Mutating a minibinder against an archaeal histidinol phosphate phosphatase domain protein

The target is a histidinol phosphate phosphatase domain-containing protein from Archaea, and the sequence used may represent one domain of it.

Target sequence: MSEDKPRYDFHMHTFYSDGELIPIELIRRAFVHGNRAIAITDHVSFSNVDEIIPAIARDCEQVDGWDITSIPGAEITHVPPSKMDSAVSKARKAGAKIIVVHGESPVEPVTPGTNRKAVENPEVDILAHPGFITADEAEIAKDNGVFIEITCRQGHSLTNGHVRAIASSVGAKMLVNTDAHDCEDISTYSSARKVALGSGMSESEADDVLVKNARELLKRAGY

The starting binder is a 64-residue minibinder: LWEMIYAMLRRRLKKLADEFDEAVEEYRRSGGSPESFKEVMKILYKIGRVQRNIIYAAYKMENQ

Predicted starting complex, target first:
């Protein structure tokens, strides 16, 4: 049975942007749901990057005695594509260990060209819910080690079937993240696995994406 | 029963993904015309329904 498998979730929000929980509470609730590593990736841009990431990191640093790794990160959001590299650099300098870029989702559009600029930058870890991502963009993601997200977030998840089909067709690596905004959004391994199956993954593909790919990102980020 | 429904839904999702790719290509060729966008969104909502049904079928297989 898959109930004993660890859950890893690299796209979550706190009160520091548009989520409901302070970081330490989010970490605790994720642990209770069977998560063994999470990244806290609040919305950032040039206006808040220097305040938000260190604040999140302070709670991540305080976690002790719980069997969970908590990772300070950021979701680069609504940044003009021409400024993408600068925003990513600033987030990393501010202490982000996992960097997500808010993709071109049809239900919450960002500037066209965002997907492409994100995957062209190997310092980006994850392109989130990338809507109508093209095969060319997914190929670039593969070449640069950028993971493509399958999302649990209602609305953004409408394109999961397309995103999975494109990523799979070129061999780009995927992750399943919640984009959690409150405690009800936090997944278990079992619930995240069902989202992966809903995107069209086979059972073995879902298990590889949920564990193998997640562990690859963890190792690359220094965990 | 649920295993058969699950397999059928996976086949349908694959067909819809192919149809979606064609619709997105037309949307790009048209420069983003409203008519082509409407077609993209129609297929996308069909994909969304099939995805939810796959999730439900997986739940039923687990709990039968």
């Amino acid at each position: 049975m898959s109930e004993d498998k660890p859950r890893y979730d690299f796209h979550m929000h706190t009160f520091y942007s548009d989520g409901e929980l302070i970081p330490i509470e989010l970490i605790r609730r994720a642990f209770v749901h069977g998560n063994r590593a999470i990244a806290i990736t609040d919305h950032v841009s040039f206006s808040n990057v220097d305040e938000i990431i260190p604040a999140i990191a302070r709670d991540c640093e305080q976690v002790d005695g719980w069997d969970i790794t908590s990772i300070p990160g950021a979701e680069i959001t609504h940044v003009p594509p021409s400024k993408m590299d600068s925003a990513v650099s600033k987030a990393r300098k501010a202490g982000a260990k996992i960097i997500v870029v808010h993709g071109e989702s049809p239900v919450e559009p960002v500037t066209p060209g965002t997907n492409r600029k994100a995957v062209e930058n190997p310092e980006v870890d994850i392109l989130a819910h990338p809507g109508f991502i093209t095969a060319d963009e997914a190929e670039i993601a593969k070449d640069n080690g950028v993971f493509i997200e399958i999302t649990c977030r209602q609305g953004h998840s409408l394109t999961n079937g397309h995103v999975r089909a494109i990523a799979s067709s070129v061999g780009a690596k995927m992750l399943v993240n919640t984009d959690a905004h409150d405690c009800e959004d936090i997944s278990t391994y079992s619930s995240a696995r069902k989202v992966a199956l809903g995107s069209g993954m086979s059972e073995s593909e879902a298990d590889d994406v949920l564990v193998k790919n997640a562990r690859e990102l963890l190792k690359r980020a220094g965990y | 029963l649920w295993e058969m429904i699950y397999a059928m839904l996976r086949r349908r999702l694959k067909k819809l993904a192919d149809e979606f790719d064609e619709a997105v290509e037309e949307y790009r060729r048209s420069g983003g015309s409203p008519e082509s966008f409407k077609e993209v969104m129609k297929i996308l909502y069909k994909i969304g329904r099939v995805q939810r049904n796959i999730i439900y079928a997986a739940y039923k297989m687990e709990n039968q």

The site on the target includes two helical stretches, S157 to I166 and S190 to S199, along with loop residues such as P106, F132, G200 and M201. All structures and binding effects described here come from a prediction model, and none from laboratory measurement.

The binder approaches with two helices. From helix 1, R10 hydrogen-bonds to the backbone of target G200 and M201, F20 rests on target F132 and H162, D21 hydrogen-bonds to H162, and R28 bonds to the F132 backbone. From helix 2, V40, L44 and Y45 cover the target's F132, L158 and T159, while Q51 bonds to the backbone of target S157 and G161. Binder I54, I55 and Y59 lie along the target's K194 to G198 stretch, and binder E62 forms a salt bridge with K194. Each trial mutates the baseline, meaning the best design so far, and is judged against it.

Trial 1. R49E is predicted to be strongly beneficial. Neither arginine nor glutamate at this helix 2 position keeps a steady contact with the target, so the contacts do not explain the gain. The binder is rich in lysine and arginine, and the charge reversal may ease repulsion along its own helix, but that is only an inference. R49E enters the baseline.

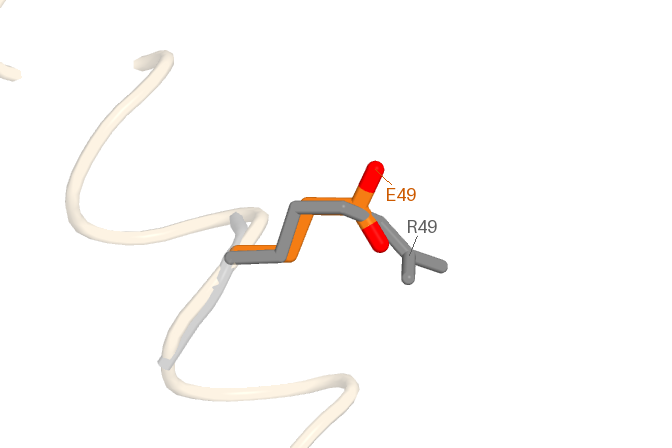
R49E, with the old side chain in gray and the new one in orange; target residues, blue in these close-ups, are too distant to be drawn here. Only one of the repeated predictions is pictured each time, with dashes for its possible hydrogen bonds; the text counts only contacts that most of the models share.

Trial 2. R10E + G48S + Y59Q scores far below the baseline, and the model cannot place the binder with confidence. In the baseline, R10 hydrogen-bonds to the backbone of target G200 and M201, G48 grazes target L158, and Y59 lies on target K194. Glutamate cannot donate hydrogen bonds as arginine does, serine adds bulk, and glutamine offers no ring to lie against the lysine. Any of these could matter, and none is kept.

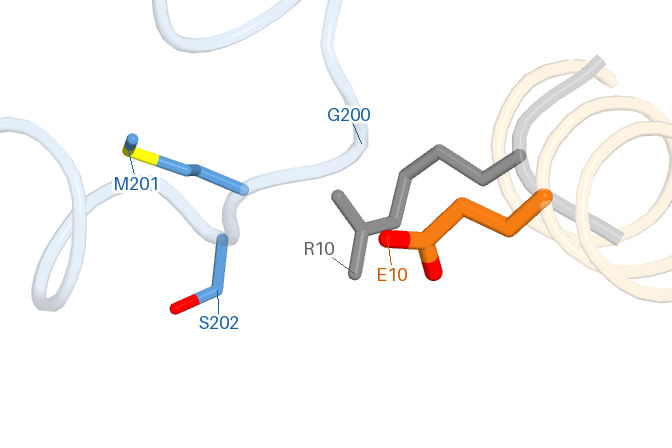
R10E beside target residues G200, M201 and S202.

Trial 3. M41F is computed to be highly unfavorable. Binder M41, on helix 2, only brushes target F132, and the variant has no reliable pose from which to read new contacts. A rigid ring may fit poorly where flexible methionine can adapt. The baseline retains M41.

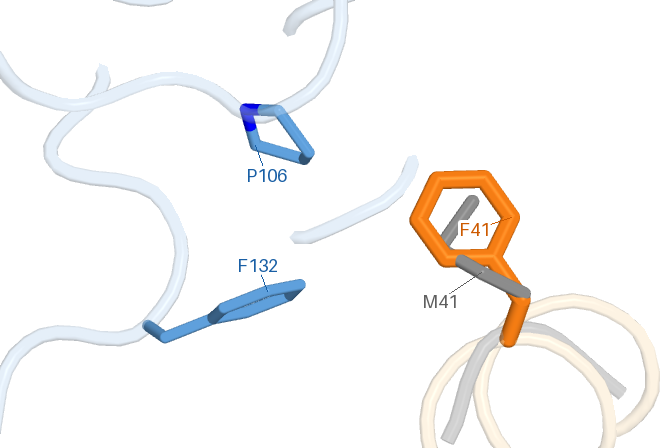
M41F with target residues P106 and F132.

Trial 4. Q51H makes the binder much less likely to bind, by the model. Binder Q51 hydrogen-bonds to the backbone of target S157 and G161 and sits against G198, bridging the site's two helical stretches. The histidine variant yields no dependable pose. Its shorter, stiffer side chain may be unable to reproduce those bonds in this design, and Q51 stays.

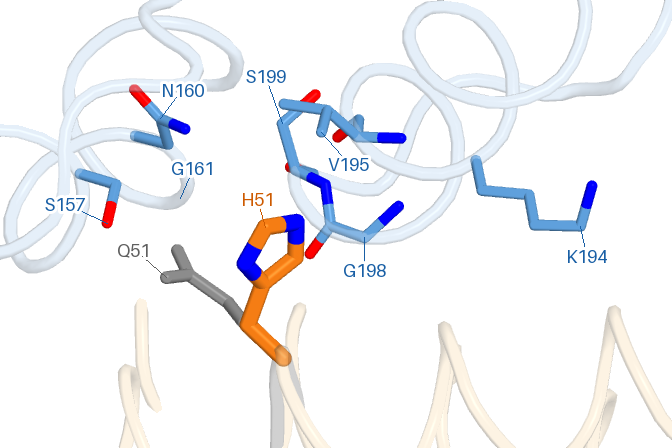
Q51H laid onto the earlier design's pose, among target S157, N160, G161, K194, V195, G198 and S199.

Trial 5. V24L scores far above the baseline. Valine at this helix 1 position makes no steady target contact, whereas the longer leucine reaches target F132, a natural partner for a nonpolar side chain. The wider interface shifts too: binder Y27, F37 and A58 gain contact with target F132, P106 and K194, respectively. Binder L13 leaves target S199, I54 leaves L197, and D21 loses its hydrogen bond to H162. Better packing around F132 is a plausible cause of the gain, and V24L joins R49E in the baseline.

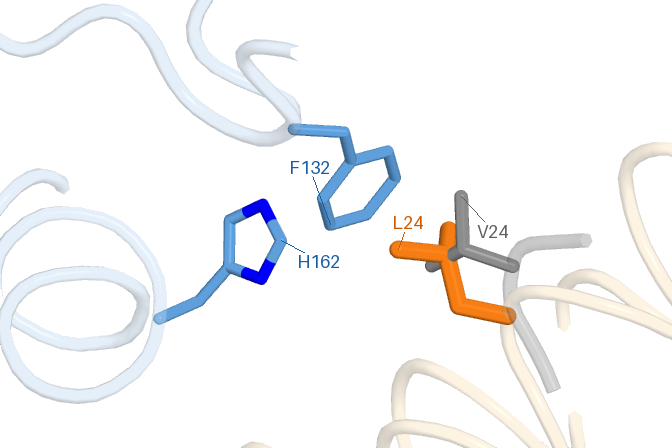
V24L beside target residues F132 and H162.

Trial 6. F20L is predicted to be neutral. Binder F20 touches both F132 and H162 on the target, while the smaller leucine keeps only H162. The contacts that binder Y27, F37 and A58 have just gained also disappear. With L24 present, neither those contacts nor an aromatic ring at position 20 appears essential. The baseline is unchanged.

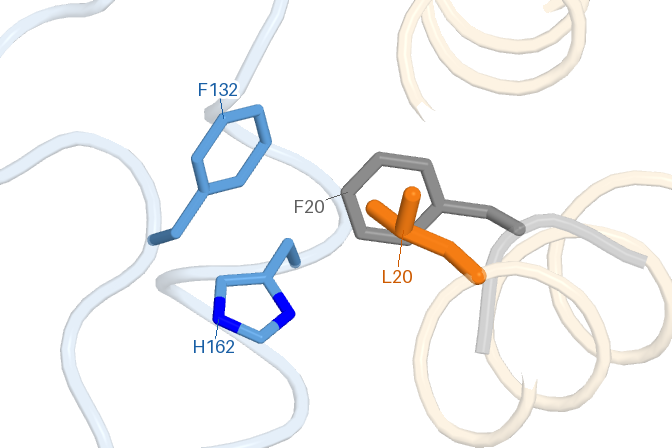
F20L with target residues F132 and H162.

Trial 7. Y6I + R10M + E62Q is predicted to be severely deleterious, leaving the binder's placement uncertain. In the baseline, binder Y6 skims target L197, R10 bonds to the target's G200 and M201 backbone, and E62 hydrogen-bonds to target S190 and pairs with K194. Methionine lacks arginine's hydrogen-bond donors, and glutamine lacks the charge for a salt bridge. This trial cannot divide the blame among the mutations, and all are dropped.

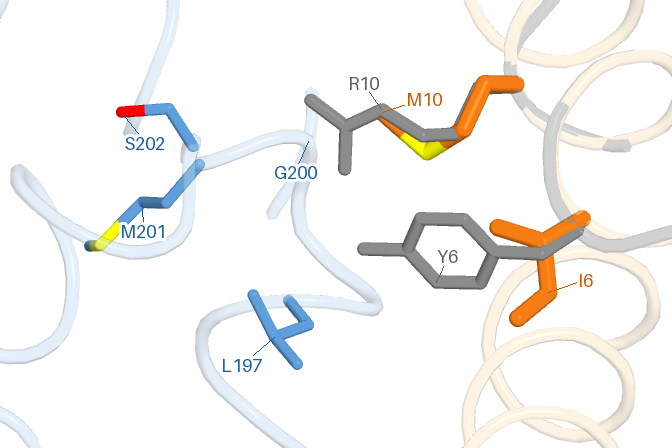
R10M and Y6I laid onto the earlier design's pose, near target L197, G200, M201 and S202.

Trial 8. M41F, now in the design carrying L24, scores far below the baseline. Here binder M41 rests against target P106, but phenylalanine holds no steady target contact. Binder Y27, F37 and A58 lose their contacts, and I54 regains target L197. Because the same losses cost nothing apparent in trial 6, a poor fit of the ring itself is the likelier explanation, which also agrees with trial 3. M41 remains.

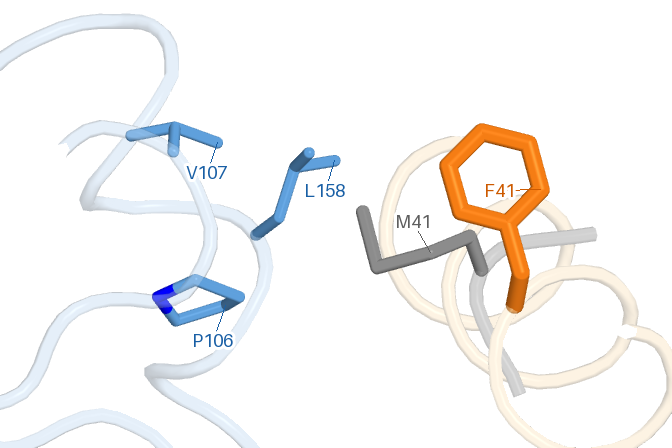
M41F near target residues P106, V107 and L158.

Trial 9. Y6I alone is computed to be very unfavorable. The faint touch of binder Y6 on target L197 vanishes, as do the contacts of Y27, F37 and A58, while binder R10 gains target S202 and I54 gains L197. These changes do not readily explain so large a drop. Isoleucine, branched close to the backbone, might disturb the start of helix 1. Y6I could therefore have been enough to spoil trial 7, which leaves the effects of R10M and E62Q unresolved. Y6 is retained.

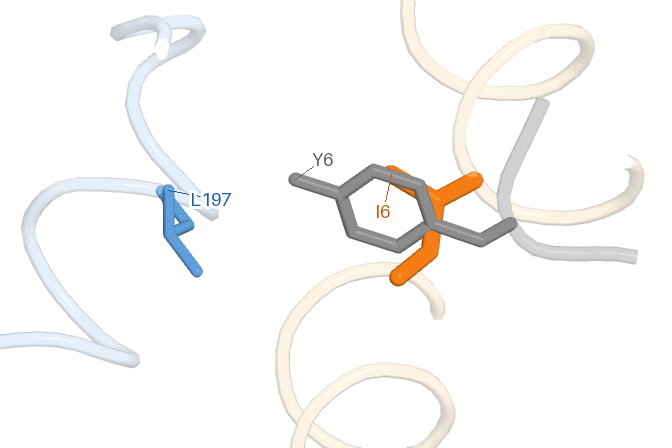
Y6I beside target residue L197.

Trial 10. F20L + D21Q + A58V is predicted to be beneficial. Binder L20 again keeps target H162 and gives up F132. Where D21 only grazes H162, the longer, uncharged Q21 lies against target I166. On helix 2, V58 keeps alanine's contact with target K194 and extends to nonpolar L197. Elsewhere, binder L13 returns to target S199 and E62 adds a salt bridge with R193, while R10 loses its bond to M201 and Y27 and F37 lose their contacts. F20L was neutral alone, which hints at the other mutations or the combination, but none can be credited individually. All three enter the baseline.

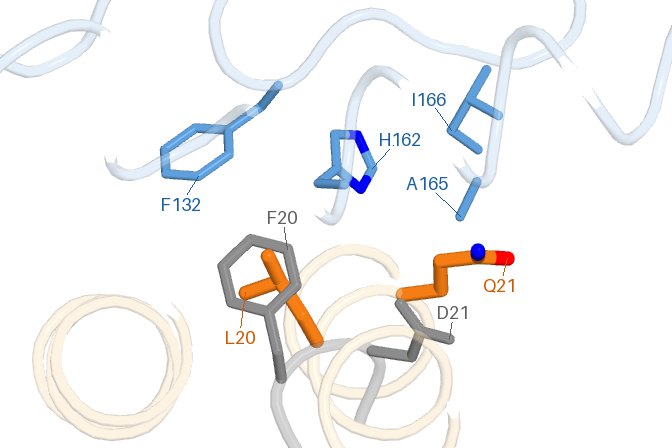
F20L and D21Q with target residues F132, H162, A165 and I166.

Trial 11. Q51H scores about level with this baseline. In place of glutamine's bonds to the backbone of target S157 and G161, histidine hydrogen-bonds to target N160 and the G198 backbone and nestles against N160, V195 and G198. Binder R10 recovers its bond to M201, and E62 loses R193. Set beside trial 4, this shows that a mutation's predicted effect depends on the surrounding sequence: here histidine finds alternative partners that seem to compensate. The baseline keeps Q51.

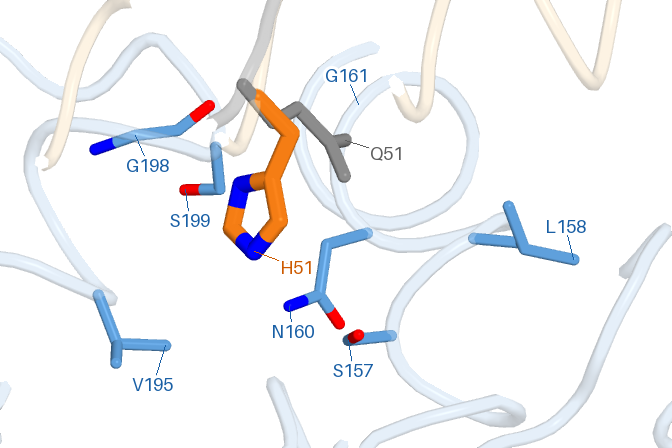
Q51H among target residues S157, L158, N160, G161, V195, G198 and S199.

Trial 12. L24V, a return to the starting residue, is predicted to be strongly deleterious. Valine does touch target F132 in this design, and binder L20 also gains F132 while R10 regains its bond to M201. The mere presence of contacts thus fails to explain the result. Leucine may fill the space beside F132 more snugly or support helix 1 better, and it stays.

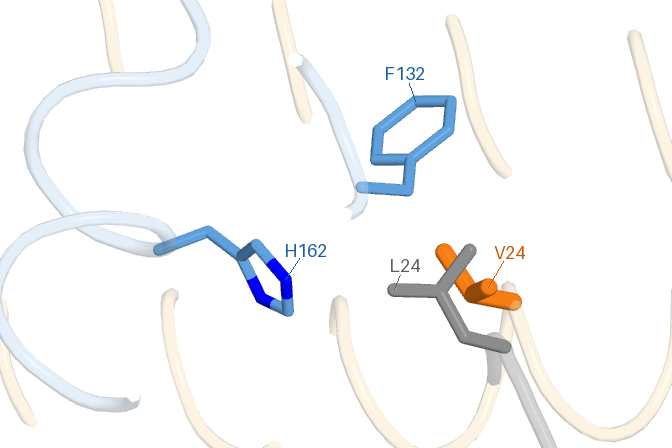
L24V beside target residues F132 and H162.

Trial 13. V58L is computed to make little difference. Both side chains on helix 2 lie against target K194 and L197, although with leucine the salt bridge from binder E62 to target R193 is lost. The lysine's hydrocarbon stem and the nearby leucine seem to accept either nonpolar partner. V58 remains in the baseline.

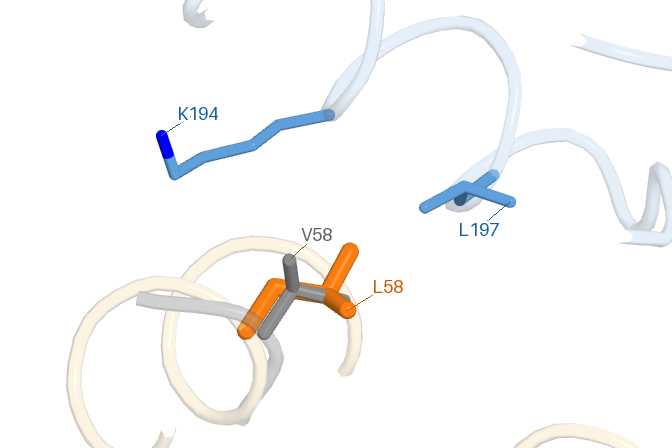
V58L with target residues K194 and L197.

Trial 14. L24I leaves the binder less likely to bind, by the model. Isoleucine keeps the contact with target F132 and adds H162, and binder R10 again bonds to M201, so no lost contact accounts for the decline. Isoleucine is the same size as leucine but, like valine, branches at the beta carbon. That shape may suit this helix position less well, with valine's shorter reach perhaps explaining its larger penalty. L24 is kept.

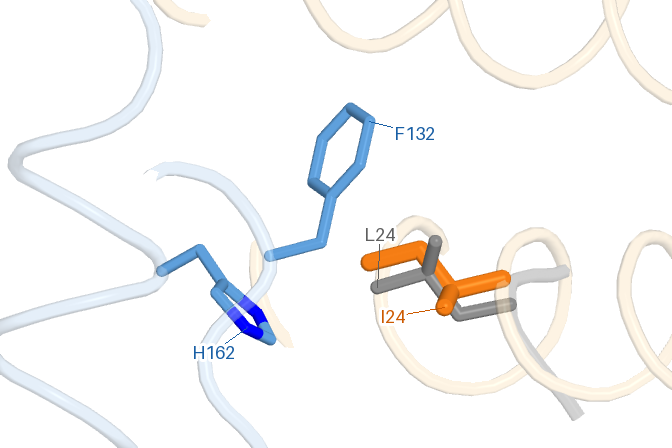
L24I next to target residues F132 and H162.

Trial 15. L20H + I55A + V58D is computed to be highly unfavorable, and no trustworthy pose emerges. In the baseline, binder L20 covers target H162, I55 covers K194 and V195, and V58 covers K194 and L197. The mutations make the first more polar, shorten the second, and put a charge beside L197 at the third. Lost nonpolar packing is a reasonable inference, though the individual effects cannot be separated. None is carried forward.

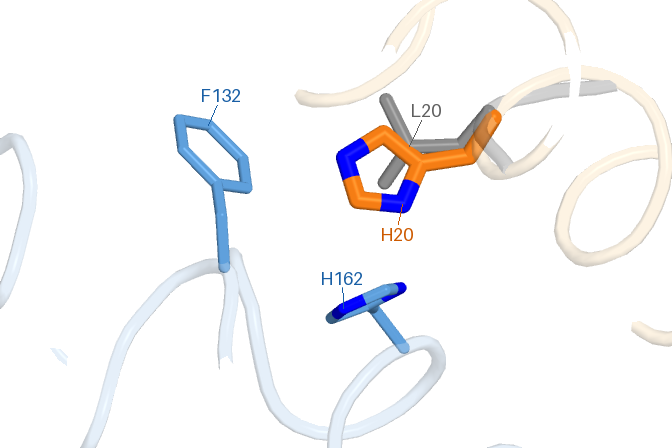
L20H laid onto the earlier design's pose, beside target F132 and H162.

Trial 16. Y45K is predicted to be neutral. Binder Y45, on helix 2, leans on target L158, whereas lysine makes no steady target contact. The tyrosine's contribution appears small, perhaps because binder L44 also covers L158. The baseline stays as it is.

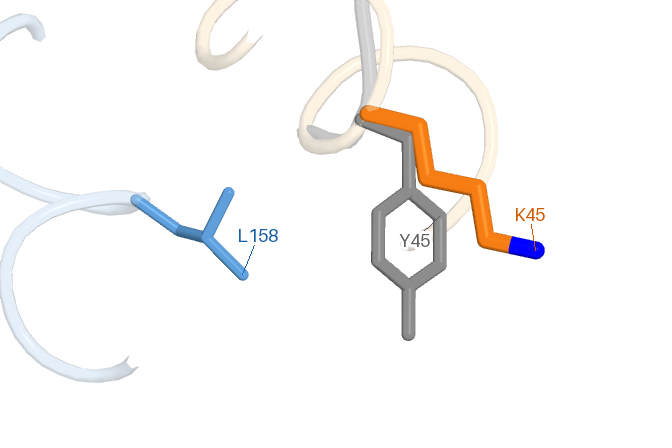
Y45K near target residue L158.

Trial 17. Y45H scores much the same as the baseline. Histidine offers a smaller, more polar ring and, like lysine, has no lasting contact with target L158. This supports the view that binder position 45 is peripheral to the interface. Y45 is retained.

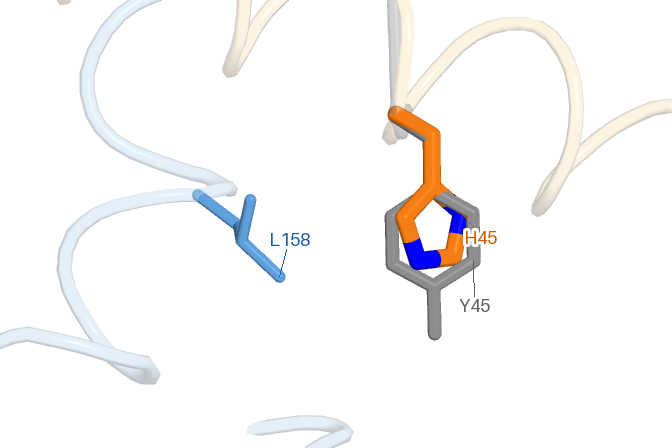
Y45H near target residue L158.

The best design overall is the one from trial 10, carrying F20L + D21Q + V24L + R49E + A58V. It scores far above the starting binder, and its interface is predicted with confidence.

Final sequence: LWEMIYAMLRRRLKKLADELQEALEEYRRSGGSPESFKEVMKILYKIGEVQRNIIYAVYKMENQ

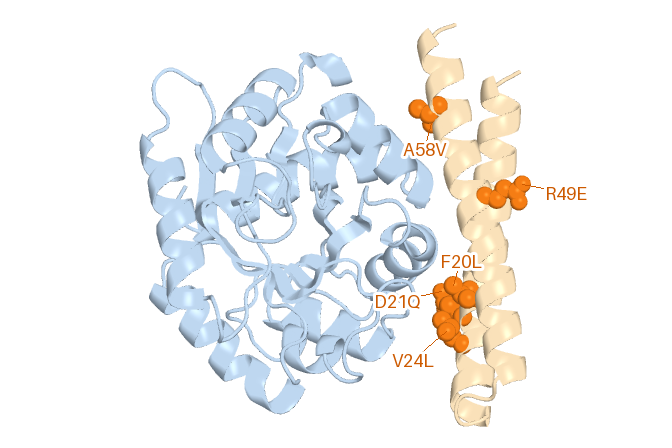
The whole final complex, with the target in pale blue, the binder in pale orange and the side chains that differ from the start as orange spheres.

For this target, the predictions favor nonpolar packing around F132, H162 and L158, supplied by binder L20, L24, V40 and L44. The clearest preference is for leucine at position 24, over both valine and isoleucine. Position 20 accepts leucine or phenylalanine, and Q21 reaches target I166, though its benefit is not isolated. Along the target's K194 to G198 stretch, the favored design places I54, I55, Y59 and a medium-sized nonpolar residue at 58, where valine and leucine do about equally well.

Polar contacts accompany this packing. Binder R10 and R28 bond to the target backbone at G200 and F132, and E62 pairs with target R193 and K194, but none of these binder residues is tested alone. Position 51 appears to suit a hydrogen-bonding side chain between the target's helices, with glutamine safer than histidine across backgrounds. Position 45 tolerates lysine or histidine, and glutamate is preferred to arginine at 49 despite making no steady contact.

The predictions argue against phenylalanine at binder position 41, isoleucine at 6 and beta-branched residues at 24. With less certainty, since the evidence comes from combined mutations, they also discourage replacing R10 or stripping nonpolar surface from positions 20, 55 and 58.